# Fitting a minibinder to a bacterial acylphosphatase

The target is an acylphosphatase from candidate-phylum bacteria. Its site for the binder is a largely helical surface where hydrophobic side chains lie among positive charges.

Target sequence: MKTQLHSVVTGEVQGVMFRDFVQRKARSLGIVGTVKNQPNGSVEVIAVGEKERLEELLKMMHKGPLLTRIRNRVDGISIEWGESTQNFYDFKIIY

Starting 65-residue minibinder: MTDAERMFQTAAALVADPNYPQTPELKREAWDEEGDAVLDAIRRSGDRRLLRALERLSARFEAQQ

Structure prediction before any mutation:
């Protein structure tokens, strides 16, 4: 059963490790999609997979990589559930 | 030496070692695991100096990536 998560992560989250962290955790959870820095300073995540796995990814994104956790840089995460509208075959960072 | 200090030194060795783990991706995964454990131990200890040291180590690790 495949669900889409569309999230926008706000805070000081456009560091080099945040998108890498999301990609690595998504791949380990069997999640496909994209992660992208947005011009307003947020990070957009489009993730497709099983809903329980997507919920695990959300928990990991609230933490972030270690420096993000130490500095408490994640301010918030918006959550939009839906059906997948695109075909993804991997989880990729979009530059 | 406290448990937190001992764990910090293990994490510092990971950052300093160019050959461990063998790939950058494996090193980042090891960092995630080691770093979470070290942070938890430091917070339990209340050692603010060691917390600042971990923050500096984390910034150094990210700069290598």
């Amino acid at each position: 059963m495949k669900t889409q998560l569309h999230s926008v992560v706000t805070g000081e989250v456009q560091g080099v490790m945040f998108r890498d962290f999301v990609q690595r955790k998504a791949r380990s959870l069997g999640i496909v999609g994209t992660v992208k820095n947005q011009p307003n300073g947020s990070v957009e995540v489009i993730a497709v997979g099983e809903k329980e796995r997507l919920e695990e990814l959300l928990k990991m994104m609230h933490k972030g990589p270690l420096l993000t956790r130490i500095r408490n840089r994640v301010d918030g995460i918006s959550i939009e559930w839906g059906e997948s509208t695109q075909n993804f075959y991997d989880f990729k960072i979009i530059y | 030496m406290t448990d937190a200090e001992r764990m910090f030194q293990t994490a510092a060795a990971l950052v300093a070692d160019p050959n461990y783990p063998q790939t950058p991706e494996l090193k980042r995964e090891a960092w995630d695991e080691e770093g979470d454990a070290v942070l938890d131990a430091i917070r339990r200890s209340g050692d603010r100096r060691l917390l600042r040291a971990l923050e500096r180590l984390s910034a150094r690790f990210e700069a290598q990536q």

On the target, Leu66, Leu67 and Ile70 form a hydrophobic patch beside Arg69 and Arg71, while another stretch presents Met17, Arg24 and Lys25. The binder faces them with helices 2 and 3.

Every structure and change in binding here is computed, not measured. Each trial makes substitutions in the best design so far.

## Helix 3 and the hydrophobic patch

What does E55D do on helix 3?

Prediction: Binding is much weaker. Binder Glu55 rests against target Ile70 and Arg71, forming a salt bridge with the latter. Aspartate keeps the charge with one carbon less reach, but the variant cannot be placed reliably, so the cause is uncertain.

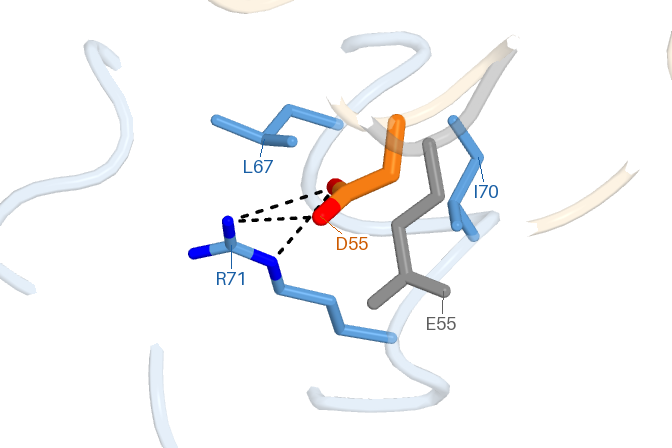
E55D near target Leu67, Ile70 and Arg71, with the old side chain gray, the new one orange and target residues blue. Here and below, any dashes link polar atoms that lie close in one sampled model; the text counts only contacts that most of the models share.

How do L39W, S58M and A59D fare?

Prediction: The design binds far worse, with no dependable placement. Binder Leu39 meets target Leu66, Arg69 and Ile70, and binder Ser58 meets target Leu67. Larger side chains may crowd this patch.

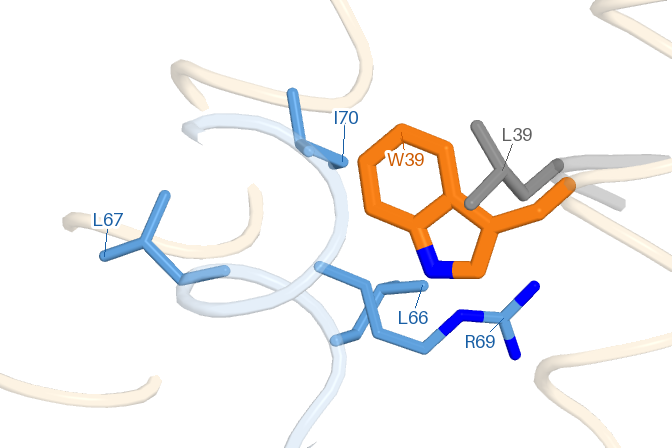
L39W overlaid on the earlier pose, beside target Leu66, Arg69 and Ile70.

## The charged face and outlying positions

What follows from R28S, D32W, D36K and E62M?

Prediction: Binding weakens greatly, and the arrangement is uncertain. The first three substitutions remove side chains that form salt bridges with target Asp20, Arg24, Lys25 and Arg69. The new lysine may also repel that last arginine.

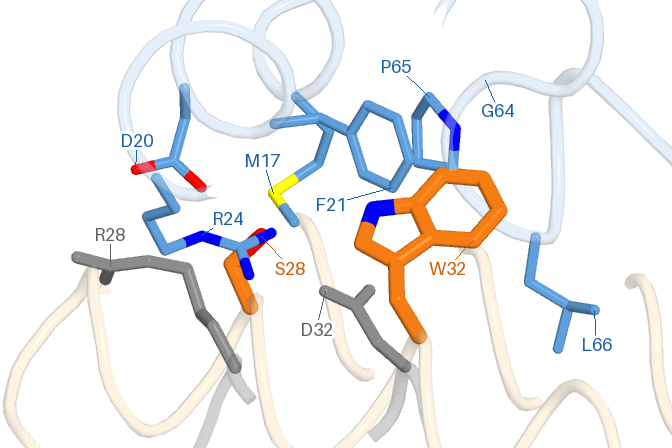
R28S and D32W overlaid on the earlier pose, near target Asp20, Phe21 and Arg24.

What if E55D comes with T10S and Y20H?

Prediction: Binding is stronger, and all three carry forward. Binder Asp55 still reaches target Ile70 and pairs with target Arg71, so the shorter acid can serve here. Binder positions 10 (helix 1) and 20 (a loop) make no lasting target contact before or after, leaving the contrast with E55D alone unexplained.

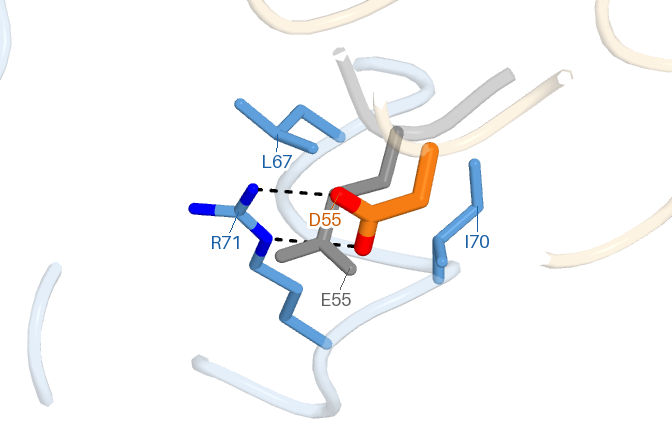
E55D beside target Leu67, Ile70 and Arg71.

What does the loop substitution Q22S do?

Prediction: The variant binds much worse and has no reliable placement. Binder Gln22 has no consistent contact with the target, so the contacts offer no explanation.

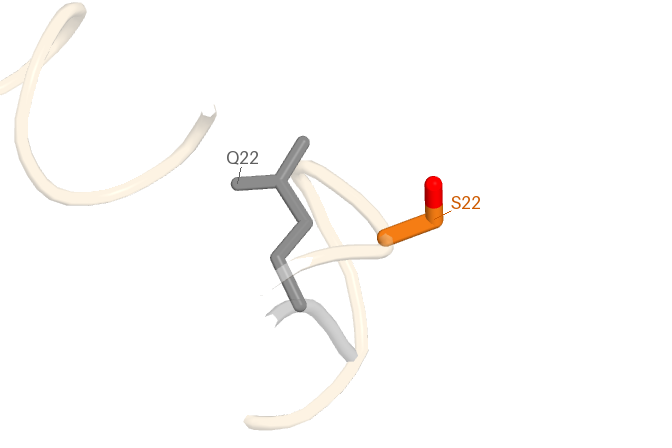
Q22S, with no target residue close enough to draw.

## Across helices 2 and 3

How about A11M, W31F, D55L and A59R?

Prediction: Binding is far weaker, with the geometry unresolved. Binder Trp31 lies against target Leu66, and phenylalanine offers less surface. Leucine cannot keep the salt bridge to target Arg71, which the new arginine might also repel.

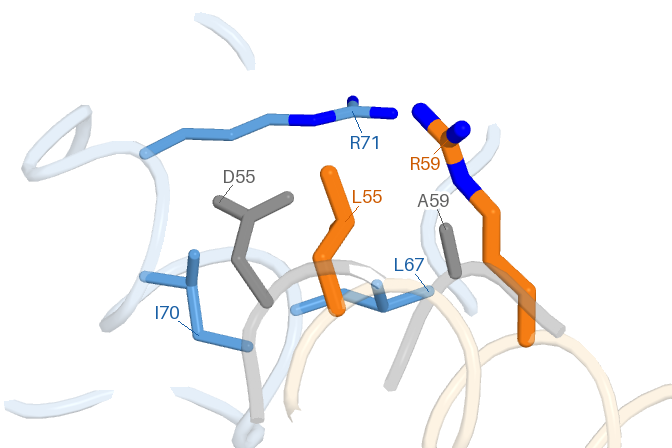
D55L and A59R near target Leu67, Ile70 and Arg71.

What happens with E25D, R28M, F61I and E62R?

Prediction: This combination binds much worse, and its position is in doubt. Methionine cannot replace binder Arg28's salt bridge to target Asp20. Binder Glu62, which touches target Met17 and Leu67, turns positive, plausibly a poor match for this basic surface.

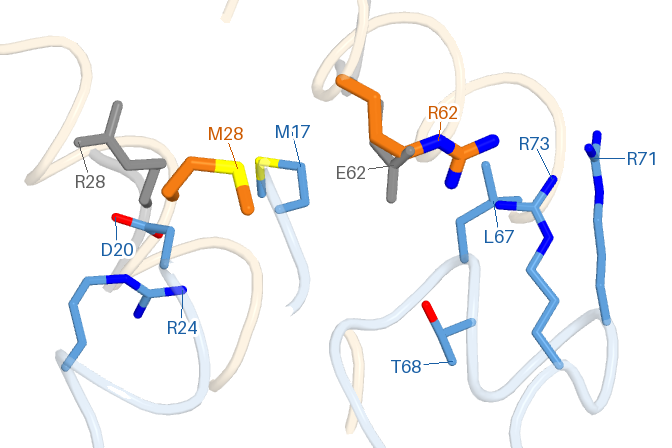
E62R and R28M on the earlier pose, near target Met17, Asp20, Arg24 and Leu67.

Where do E29N, D32K, L39A and E62V lead?

Prediction: Binding drops steeply, with no trustworthy complex. Binder Glu29 and Asp32 both pair with target Arg24 and Lys25, so neutralizing one and reversing the other probably costs attraction. Alanine also strips away most of binder Leu39's hydrophobic surface.

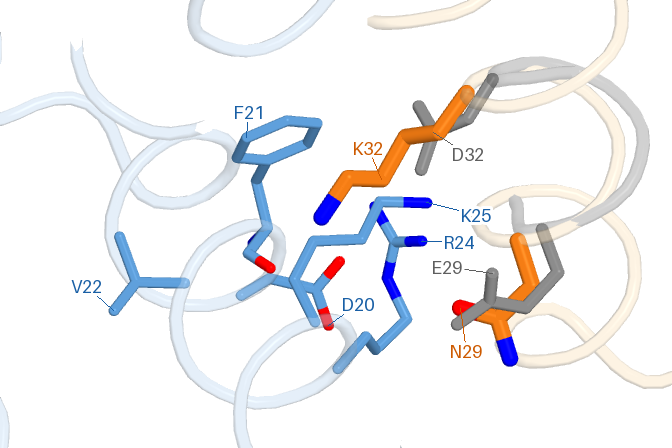
D32K and E29N on the earlier pose, beside target Phe21, Arg24 and Lys25.

What does E62F do alone?

Prediction: Binding is much weaker, and the variant cannot be positioned with confidence. Binder Glu62's partners, target Met17 and Leu67, are hydrophobic, but a rigid ring may not fit between them. Losing a negative charge could matter too.

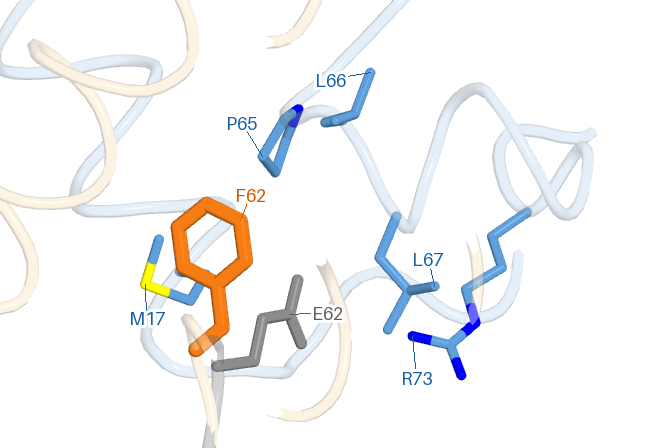
E62F on the earlier pose, near target Met17, Leu67 and Arg73.

How do G35F, D40L and Q65L play out?

Prediction: The design binds far worse, its orientation unclear. Binder Gly35 only grazes target Leu66 and may leave no room for a ring. D40L removes a salt bridge to target Arg69, while Q65L alters the tip that touches target Met17.

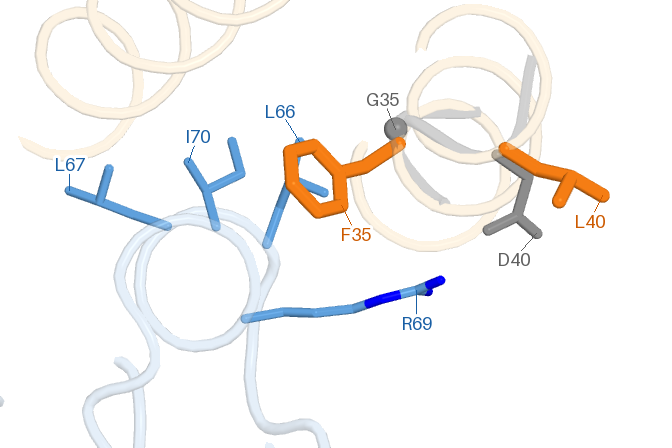
D40L and G35F on the earlier pose, near target Leu66 and Arg69.

## Along helix 3

What comes of F61W?

Prediction: The design binds better, and Trp61 is kept. Binder Phe61 only brushes target Met17, and the larger tryptophan makes no persistent target contact. Binder Arg28 also stops packing against target Met17 and Asp20. These contacts do not explain the gain, which might arise within the binder.

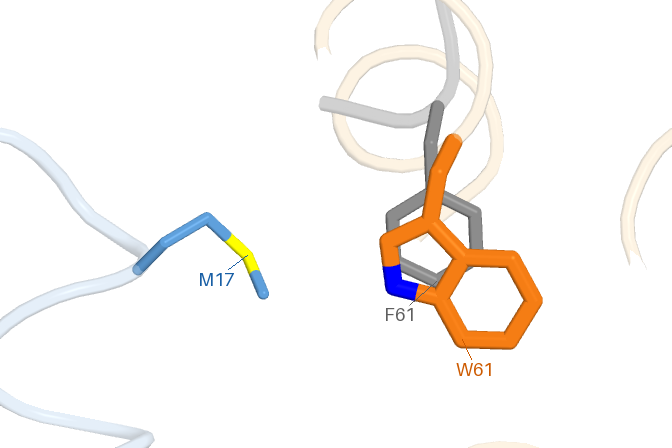
F61W with target Met17.

What about H20S, L54F and D55L?

Prediction: Binding is far weaker, with no clear docking arrangement. Binder Leu54 nestles against target Leu66 and Ile70, where phenylalanine may be too bulky. D55L again removes the acid that pairs with target Arg71.

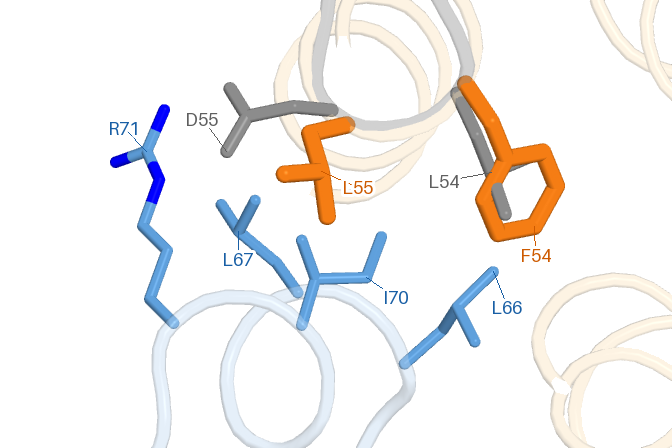
D55L and L54F on the earlier pose, beside target Leu66, Ile70 and Arg71.

How does the design respond to D32E, D55K and E62D?

Prediction: It binds much worse, and its new contacts are uncertain. Two acids change length, while D55K puts a positive charge opposite target Arg71. Repulsion is a plausible cause, though this trial does not isolate it.

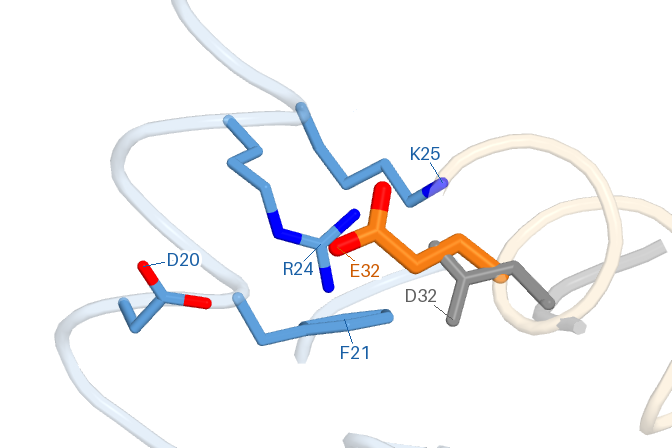
D32E on the earlier pose, near target Arg24 and Lys25.

## Around target Leu67 and Ile70

What is the effect of S58D?

Prediction: Binding weakens sharply, leaving no reliable pose. Binder Ser58 sits against target Leu67. Aspartate there would probably have to shed water without gaining a charged partner.

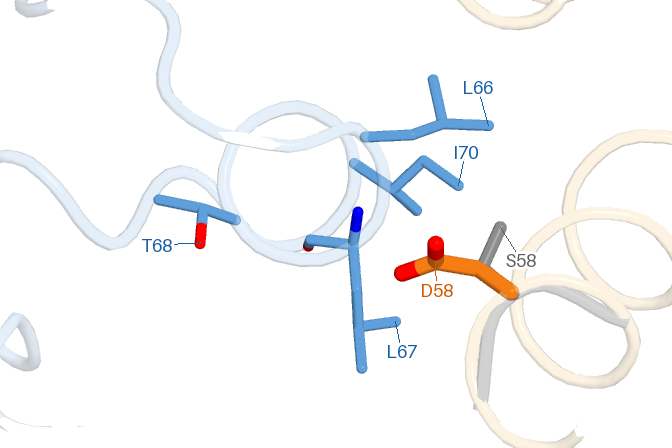
S58D on the earlier pose, beside target Leu66, Leu67 and Ile70.

What do Q22S, R44E, S58A and A59V do together?

Prediction: Binding is stronger, and all four carry forward. Binder Ala58 keeps the contact with target Leu67, and binder Val59 packs against that leucine where alanine only skimmed it. Modest nonpolar side chains seem to suit this spot. Binder positions 22 and 44 still lack steady target contacts, although R44E may improve the overall charge match. No single substitution can be credited, and the contacts do not show why Q22S is now tolerated.

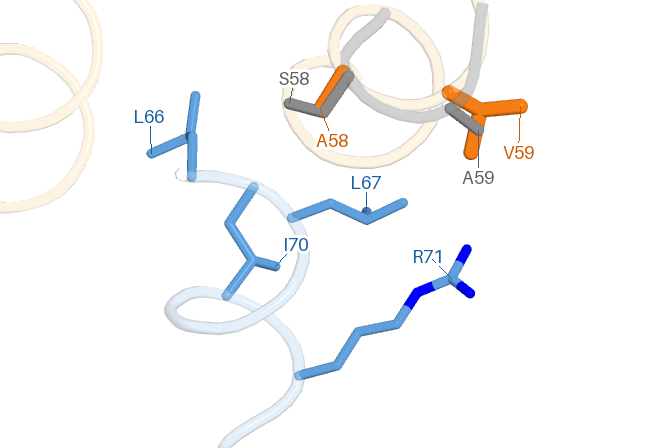
S58A and A59V near target Leu66, Leu67, Ile70 and Arg71.

How do R43L, A58M and V59F compare?

Prediction: The variant binds far worse and cannot be placed dependably. Binder Arg43 hydrogen-bonds to the backbone of target Arg69 and Ile70, which a leucine side chain cannot do. Methionine and phenylalanine may also overfill the space around target Leu67.

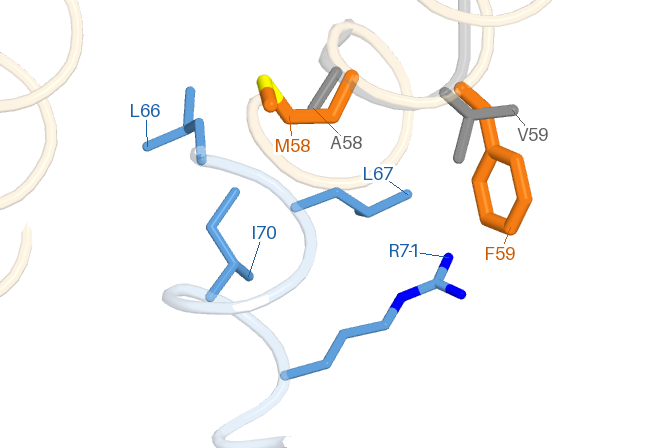
A58M and V59F on the earlier pose, near target Leu67 and Ile70.

What does L39M change on helix 2?

Prediction: Binding is about the same, so Leu39 stays. The flexible methionine retains target Arg69 and Ile70 but loses target Leu66, and binder Arg43 loses its hydrogen bond to target Ile70. A similarly sized hydrophobic residue appears tolerable here.

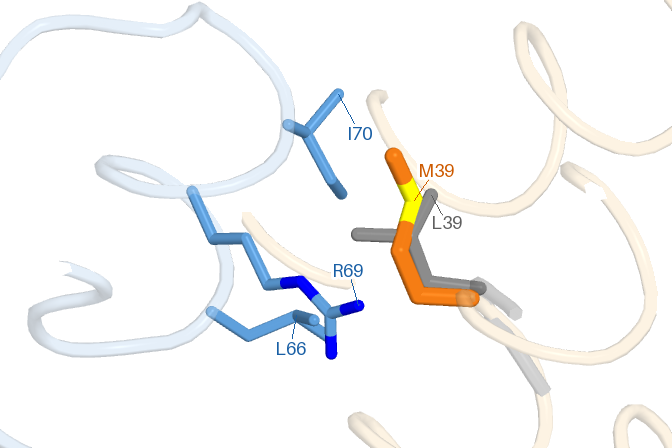
L39M beside target Leu66, Arg69 and Ile70.

## The whole interface

The best design overall carries T10S, Y20H, Q22S, R44E, E55D, S58A, A59V and F61W. It is predicted to bind far better than the start, with a confidently modelled interface.

Final sequence: MTDAERMFQSAAALVADPNHPSTPELKREAWDEEGDAVLDAIRESGDRRLLRALDRLAVRWEAQQ

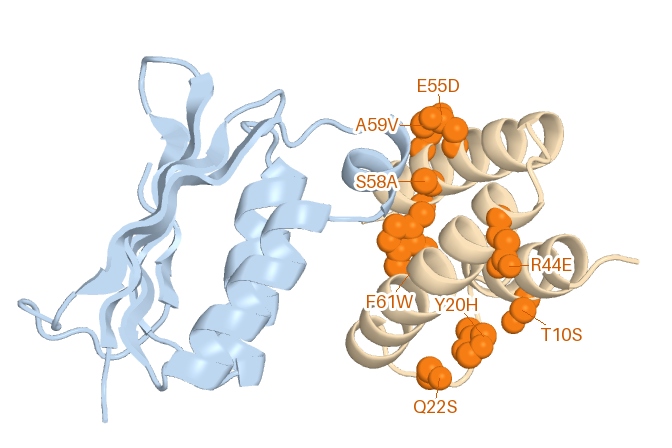
The final complex, with the target pale blue, the binder pale orange and side chains that differ from the start as orange spheres.

The predictions favor a closely fitted hydrophobic center. Binder Trp31, Leu39 and Leu54 together cover target Leu66 and Ile70, while the binder's compact Ala58 and Val59 meet target Leu67. Binder Glu62 lies against target Met17 and Leu67, and tryptophan is favored at binder position 61 despite lacking a steady contact.

Around that center, they favor acids facing the target's positive charges: binder Asp32 with target Arg24 and Lys25, binder Asp36 with target Lys63 and Arg69, binder Asp40 with target Arg69, and binder Asp55 with target Arg71. Binder Arg43 adds hydrogen bonds to the target backbone.

The predictions argue against removing or reversing those acids, adding large side chains around the hydrophobic patch, or placing aspartate at binder position 58 or phenylalanine at 62. Much of this evidence comes from grouped substitutions, and E55D and Q22S show that a change predicted to weaken binding alone can still belong in a better design.